The starting design is a 94-residue helical minibinder that sits against the archaeal UPF0235 protein D7I04_01665, whose sequence here may represent a single domain.

Starting design: SSLEEMSQQERVERFRELAAQALRINARLDYLESQEEQSPEIQAEIARLLAEKERLIDQADEINQFQQQRGYYFEGNELAILAWAQAELEAQNQ

Target: MSHRWLVESGDDVLIFIHMLPNSSKKSIFGVDKWRDRLKVSVLSPPISGQANMELVELISSWASVKKKNVVIEKGHKTQQKTVRIKNIKYEHIFQLIGE

The two are predicted to dock like this:
């Protein structure tokens, strides 16, 4: 019922992410129901600047926005990230997951 | 500190317990959020549960990070944890 991984914030949205590093591929692959976070895999090792850059690139491509509009607000050093996408509708992001 | 004193088996079990508790909180949140009236008491309980869930997730992620340093990652165990928690929730409703 609740979609706690995605929250409106003014003209922006916040996405709560559980990042899986050291993966064999980059993907956005569903909602982690026990954490209520969007699952995102990246190739880079954990807790690295490269992993954060990879995450920003993946989210920007997935949401079809410029990278400058994708900002990690919290969790720069953890697998639990809070990402802001500027100037985008909640419904646009929600529809990307399907359902 | 206490993670260093645990065996790997104990850390896996603790991770499972934390995740299961978070899943129980999710079920409780779903129930509370479905209520037609959102009284101040319901809103306060939702806030309390969200804060508790964040603490559980933080603790579980500390274990995961500790295990990753040793070449182990828990991703496969989450399916087993979900199955166990779902069964526990169903038994609770009998």
């Amino acid at each position: 019922m609740s979609h706690r991984w995605l929250v409106e914030s003014g003209d922006d949205v916040l996405i709560f992410i559980h990042m899986l590093p050291n993966s064999s591929k980059k993907s956005i692959f569903g909602v982690d129901k026990w954490r209520d976070r969007l699952k995102v895999s990246v190739l880079s090792p954990p807790i690295s600047g490269q992993a954060n850059m990879e995450l920003v690139e993946l989210i920007s491509s997935w949401a079809s926005v410029k990278k400058k509009n994708v900002v990690i607000e919290k969790g720069h050093k953890t697998q639990q990230k809070t990402v802001r996408i500027k100037n985008i509708k909640y419904e646009h992001i929600f529809q990307l997951i399907g359902e | 500190s206490s993670l260093e004193e645990m065996s790997q088996q104990e850390r896996v079990e603790r991770f499972r317990e934390l995740a299961a508790q978070a899943l129980r909180i999710n079920a409780r949140l779903d129930y509370l959020e479905s209520q037609e009236e959102q009284s101040p008491e319901i809103q306060a309980e939702i806030a309390r549960l969200l804060a508790e869930k964040e603490r559980l997730i933080d603790q579980a992620d500390e274990i995961n990070q500790f295990q990753q340093q040793r070449g182990y990652y828990f991703e496969g165990n989450e399916l087993a944890i979900l199955a166990w928690a779902q069964a526990e929730l169903e038994a609770q409703n009998q």

All structures and binding effects described here are computed; nothing has been measured.

The binder gathers around the target's loop residue Trp34, enclosing it with Phe15, Ala19, Ala22 and Leu23 from helix 1 and Ala60 from helix 2. Farther along helix 1, Leu29, Asp30 and Glu33 meet the target's Arg4, while Asp61 on helix 2 and Glu78 on helix 3 pair with the target's Arg35. Each step changes binder residues in the current lead, the best design so far.

Q: What happens with tyrosine in place of Asn26 and serine in place of Gln65?

A: The modelled interaction gets weaker, so the starting design stays. Asn26 hydrogen-bonds to the target's backbone at Lys33 and Trp34, whereas Gln65 only grazes the target. The variant has no reliable pose, but a bulky ring may be unable to reproduce the short amide's bonds.

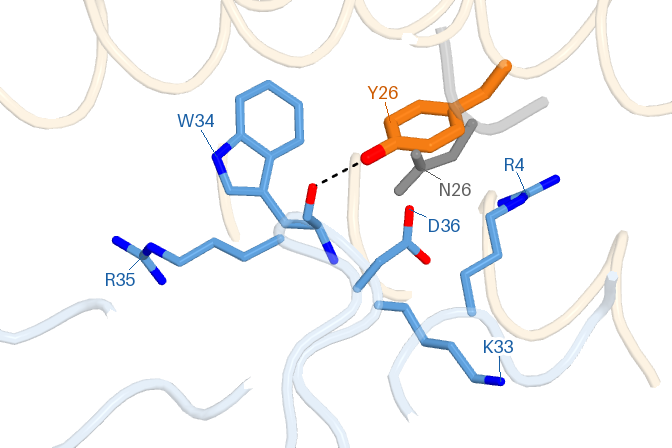
Tyrosine (orange) in place of Asn26 (gray), with the target's Lys33, Trp34 and Asp36 (blue). Throughout, dashed lines are the polar contacts of just the one model drawn; a bond that most other predictions lack is treated as absent in the text.

Q: How about leucine in place of Glu33 and tryptophan in place of Asp61?

A: The predicted effect is negative, and both are dropped. The original acids form salt bridges with the target's Arg4 and Arg35, respectively. Neither hydrophobic replacement can do that, a plausible cause, although the variant's placement is uncertain.

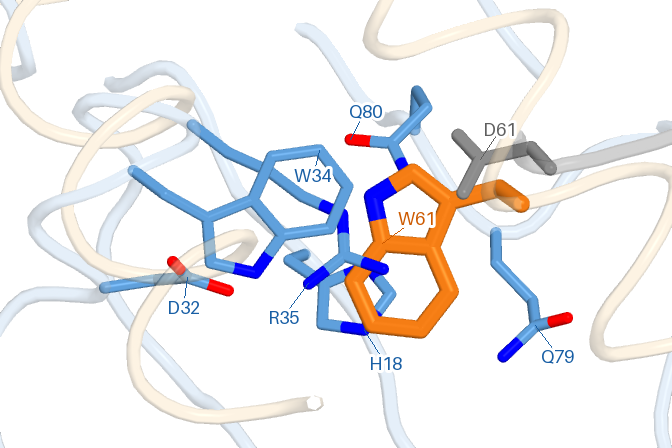
Tryptophan in place of Asp61, overlaid on the earlier pose, near the target's Arg35 and Gln80.

Q: What comes of methionine in place of Ala19 and asparagine in place of Glu33?

A: The modelled interaction is about the same, so the current lead stands. Met19 rests against the target's Trp34, as alanine does. Asn33 only brushes the target's Arg4, and the binder's Leu29 loses touch with it. New contacts from the binder's Asp58 and Gln65 to the target's Gln80 and Gln79 may compensate.

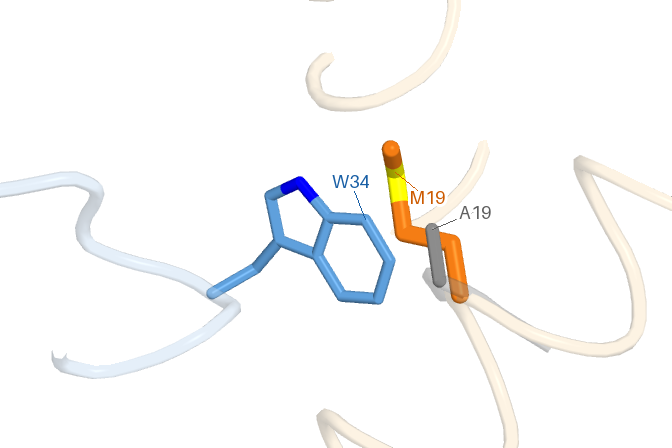
Methionine in place of Ala19, beside the target's Trp34.

Q: And glutamate in place of Asp30, with glutamine in place of Asp61?

A: The predicted effect is strongly negative; neither is kept. Asp30 pairs with the target's Arg4, and Asp61 engages the target's Arg35 and Gln80. One change lengthens an acid and the other removes a charge, but their shares cannot be separated, and no dependable structure emerges.

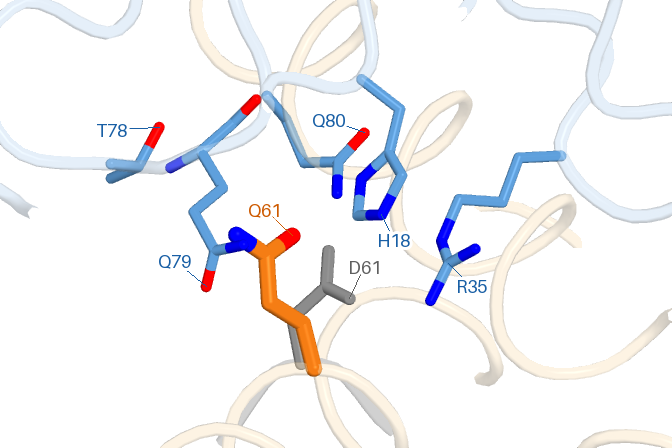
Glutamine in place of Asp61, overlaid on the earlier pose, with the target's Arg35 and Gln80.

Q: What follows from tyrosine in place of Phe15 and glutamine in place of Asn26?

A: A weaker modelled interaction, which leaves the current lead unchanged. Phe15 lies against the target's Trp34, and Asn26 bonds to that loop's backbone. The new arrangement is uncertain; either the added hydroxyl or the longer amide could disturb a close fit.

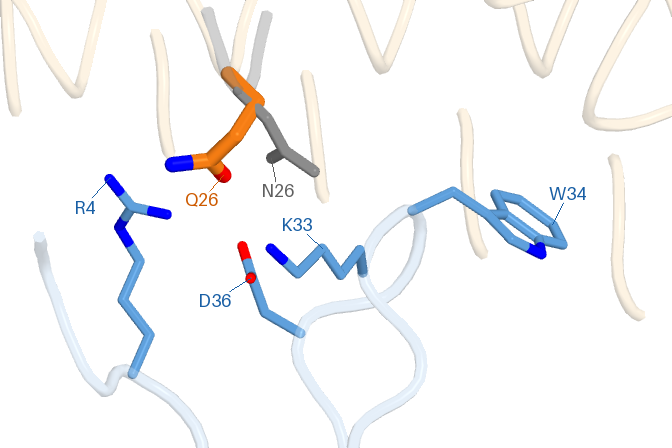
Glutamine in place of Asn26, shown on the earlier pose by the target's Lys33 and Trp34.

Q: How does the design fare with valine in place of Ala22 and tyrosine in place of Lys53?

A: The modelled interaction gets much weaker, and the pair is discarded. Ala22 touches the target's Trp34, while Lys53 forms a salt bridge with the target's Asp36 despite lying near its positive Arg4. Crowding and a lost charge pair are both possible, with no trustworthy pose to check.

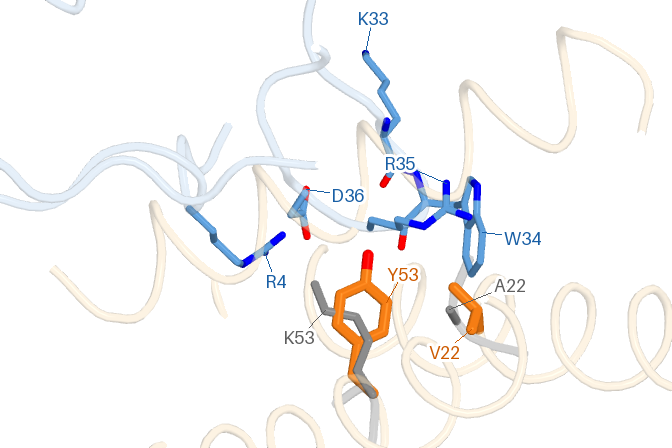
Tyrosine in place of Lys53 and valine in place of Ala22, on the earlier pose, with the target's Trp34 and Asp36.

Q: What about arginine in place of Leu29 and lysine in place of Glu33?

A: These have a large negative predicted effect and are left behind. Both original residues contact the target's Arg4. The variant cannot be placed reliably, but surrounding an arginine with positive charges probably turns attraction into repulsion.

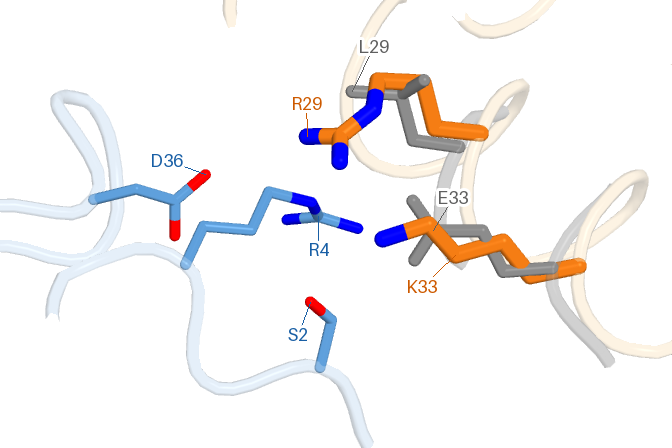
Arginine in place of Leu29 and lysine in place of Glu33, on the earlier pose, near the target's Arg4.

Q: What if lysine in place of Glu33 comes with serine in place of Asp61?

A: The modelled interaction is far weaker, so the current lead remains. The acids that pair with the target's Arg4 and Arg35 become positive and neutral, respectively. Poorer charge matching is a reasonable inference, though the new contacts are unresolved.

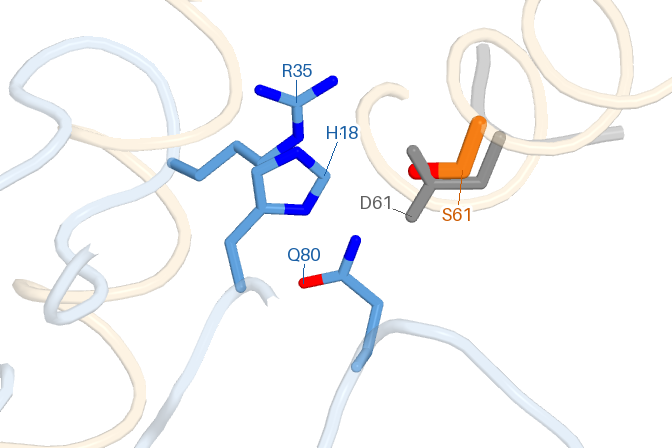
Serine in place of Asp61, overlaid on the earlier pose, beside the target's Arg35 and Gln80.

Q: What does isoleucine in place of Glu78 do alone?

A: Its predicted effect is negative, and glutamate stays. Glu78 sits near the target's like-charged Asp32, but also hydrogen-bonds to its Trp34 and pairs with its Arg35. Isoleucine yields no clear pose; losing those polar links apparently outweighs any relief from repulsion.

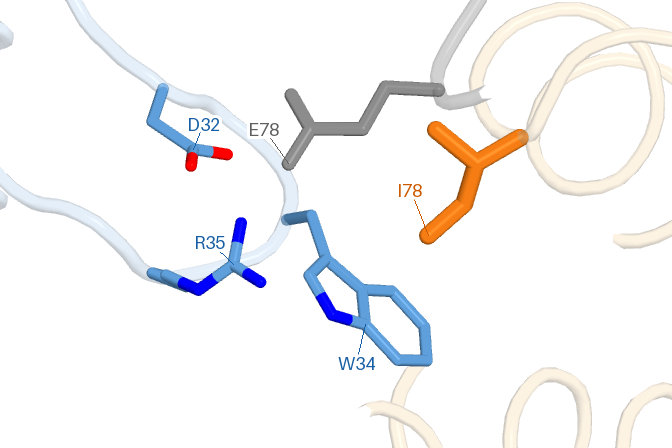
Isoleucine in place of Glu78, with the target's Asp32, Trp34 and Arg35.

Q: What does glutamate in place of Asn64 do alone?

A: The modelled interaction gets stronger, and this variant becomes the current lead. On helix 2, Asn64 scarcely reaches the target's Gln79. Glu64 instead hydrogen-bonds to the target's strand residue His18 and forms a salt bridge with its Arg35. Extra reach and a negative charge seem to put an underused position to work, even though the binder's Ile57 loses contact with the target's Gln80.

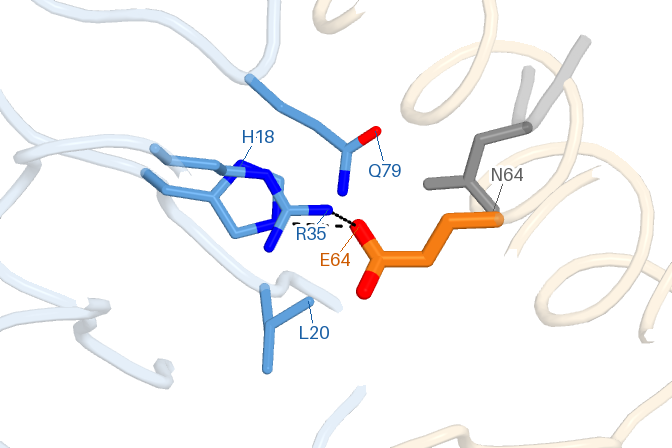
Glutamate in place of Asn64, with the target's His18, Arg35 and Gln79.

Q: How about phenylalanine in place of Ala19 and asparagine in place of Gln65?

A: The predicted effect is sharply negative, and neither carries forward. Ala19 touches the target's Trp34, while Gln65 now has no consistent partner. The pose is uncertain, but a rigid ring may not fit where flexible methionine can.

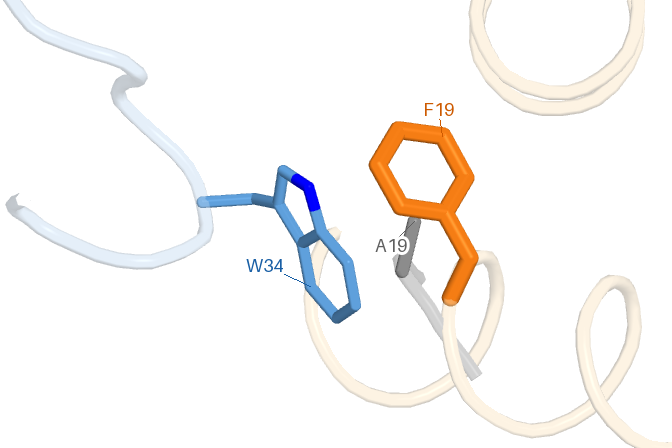
Phenylalanine in place of Ala19, beside the target's Trp34.

Q: What happens with proline in place of Glu36 and asparagine in place of Asp61?

A: The predicted effect is positive, and both join the current lead. Binder position 36, in a loop, has no lasting target contact before or after. Asn61 hydrogen-bonds to the target's Arg35, giving up aspartate's salt bridge there and its bond to the target's Gln80. These contacts do not explain the gain, though Glu64 may make a charge at 61 dispensable.

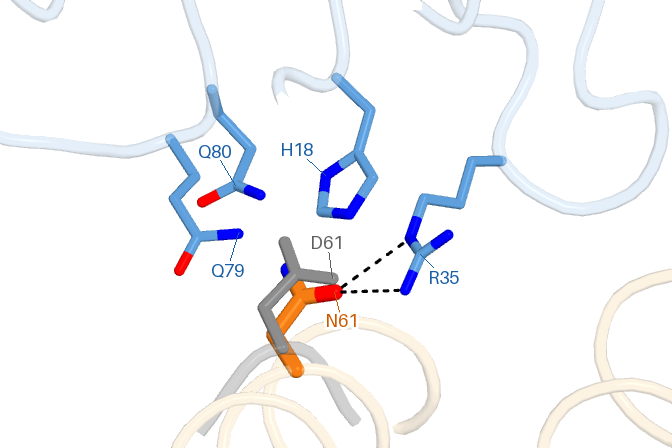
Asparagine in place of Asp61, with the target's Arg35 and Gln80.

Q: What comes of glutamate in place of Asp30 and leucine in place of Glu75?

A: The modelled interaction gets weaker, so both are set aside. Leu75, in a binder loop, turns a glancing contact with the target's Leu20 into packing. Glu30, however, loses the salt bridge to the target's Arg4 and merely skims its Met1. The binder's Leu29 and Asn26 also let go of the target's Arg4 and Asp36, respectively. Length, as well as charge, seems to matter at position 30.

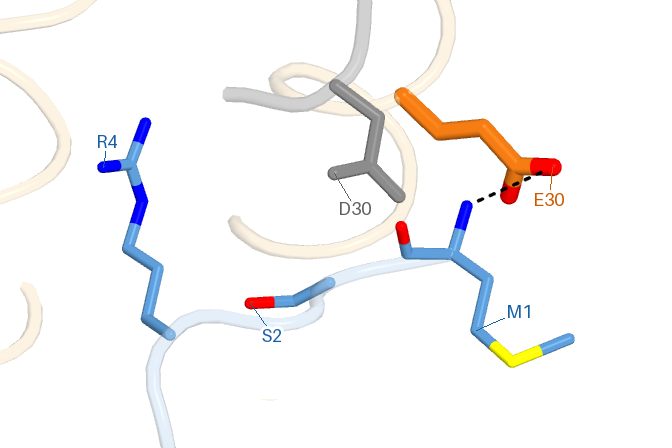
Glutamate in place of Asp30, near the target's Met1, Ser2 and Arg4.

Q: And alanine in place of Leu50, with glutamate in place of Asn77?

A: Together they make the modelled interaction stronger and enter the current lead. Neither position, on helices 2 and 3 respectively, steadily touches the target in either form. Elsewhere, the binder's Ile81 settles against the target's Trp34, and the binder's Glu78 is no longer close to the target's Asp32. An indirect adjustment of helix 3 is plausible, but neither change can be credited alone.

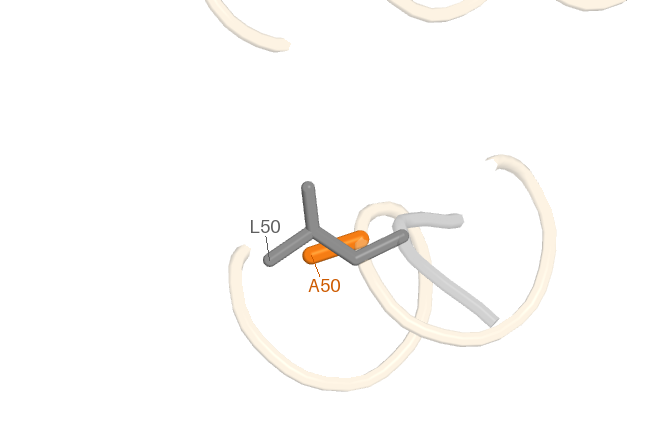
Alanine in place of Leu50, with no target residue near enough to draw.

Q: What follows from valine in place of Ala19 and threonine in place of Asp30?

A: A strongly negative predicted effect, so the current lead holds. Val19 still meets the target's Trp34, but Thr30 loses the salt bridge to its Arg4 and finds no steady substitute. The binder's Leu23 and Ile81 part from the target's Lys33 and Trp34, respectively, and Glu78 again nears the target's Asp32. Both the missing acid and valine's branching could contribute.

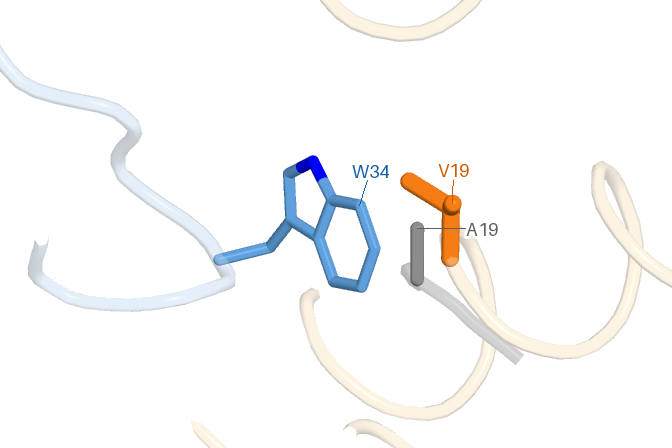
Valine in place of Ala19, next to the target's Trp34.

Q: How does the design respond to serine in place of Ala22 and arginine in place of Ile57?

A: The modelled interaction gets much weaker, and neither is retained. Both original residues lie against the target's Trp34, with Ile57 also touching its Arg35. No convincing pose results; polar groups may spoil the hydrophobic lining, and Arg57 may repel the target's arginine.

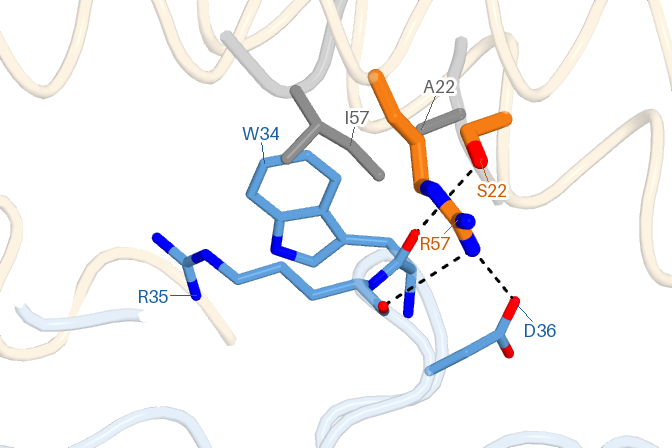
Arginine in place of Ile57 and serine in place of Ala22, with the target's Trp34 and Arg35.

Q: What about aspartate in place of Glu33 and tyrosine in place of Glu64?

A: The predicted effect is heavily negative, so both glutamates stay. Glu33 pairs with the target's Arg4, and Glu64 links to its His18 and Arg35. The variant's contacts are uncertain, but aspartate has less reach and tyrosine lacks the charge for a salt bridge.

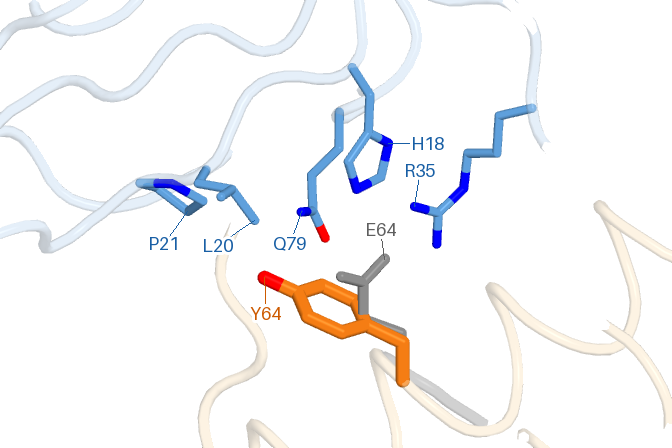
Tyrosine in place of Glu64, overlaid on the earlier pose, near the target's His18 and Arg35.

Q: What happens with leucine in place of Ala22 and alanine in place of Asn26?

A: The modelled interaction becomes far weaker, and the pair is dropped. In the current lead, Ala22 touches the target's Trp34, while Asn26 hydrogen-bonds to the target's Asp36 and the backbone of its Lys33. Leucine may crowd the ring, and alanine's side chain cannot make those bonds, though no reliable pose confirms either cause.

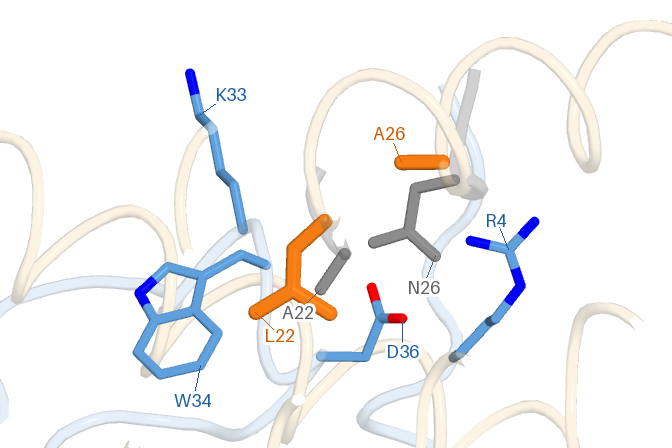
Alanine in place of Asn26 and leucine in place of Ala22, on the earlier pose, with the target's Lys33, Trp34 and Asp36.

The best design overall carries glutamate in place of Asn64, proline in place of Glu36, asparagine in place of Asp61, alanine in place of Leu50 and glutamate in place of Asn77. Its modelled interaction is much stronger than the starting design's, and its interface is predicted with confidence.

Final design: SSLEEMSQQERVERFRELAAQALRINARLDYLESQPEQSPEIQAEIARLAAEKERLIDQANEIEQFQQQRGYYFEGEELAILAWAQAELEAQNQ

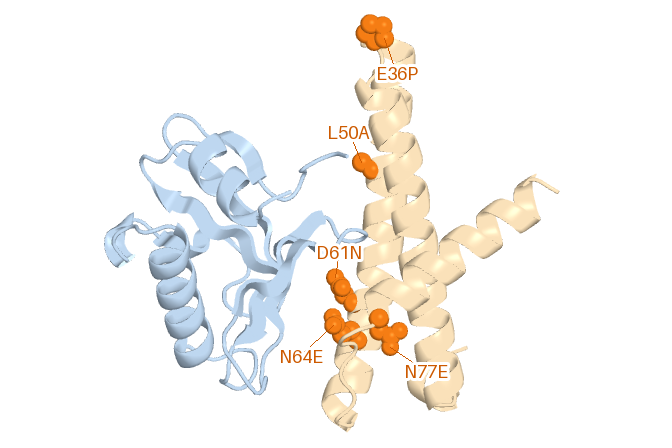
The final complex, with the target pale blue, the binder pale orange and side chains that differ from the start as orange spheres.

The predictions favor a hydrophobic enclosure for the target's Trp34, built from the binder's Phe15, Ala19, Ala22, Leu23, Ile57, Ala60 and Ile81. Alanine looks preferable at 22, while 19 appears to accept flexible methionine too. Beside them, the short amide of Asn26 suits the target's loop.

They also favor acids facing the target's arginines. For Arg4, the binder supplies Asp30 and Glu33, supported by Leu29, although asparagine at 33 is tolerated alongside Met19. For Arg35 and nearby His18, it supplies Glu64, the only gain traced to a single change, with neutral Asn61 alongside. Around the rim, the binder's Lys53 and Glu78 end up paired with the target's Asp36 and Lys39, and its Gln68 and Tyr73 hydrogen-bond to the target's Gln79 and Asn22.

On the binder, the predictions argue against new positive charges facing those arginines, phenylalanine or valine at 19, larger or polar residues at 22, and replacing Asn26, Asp30, Glu64 or Glu78. Most of these cautions come from paired changes, so they say more about the combinations than about any one residue.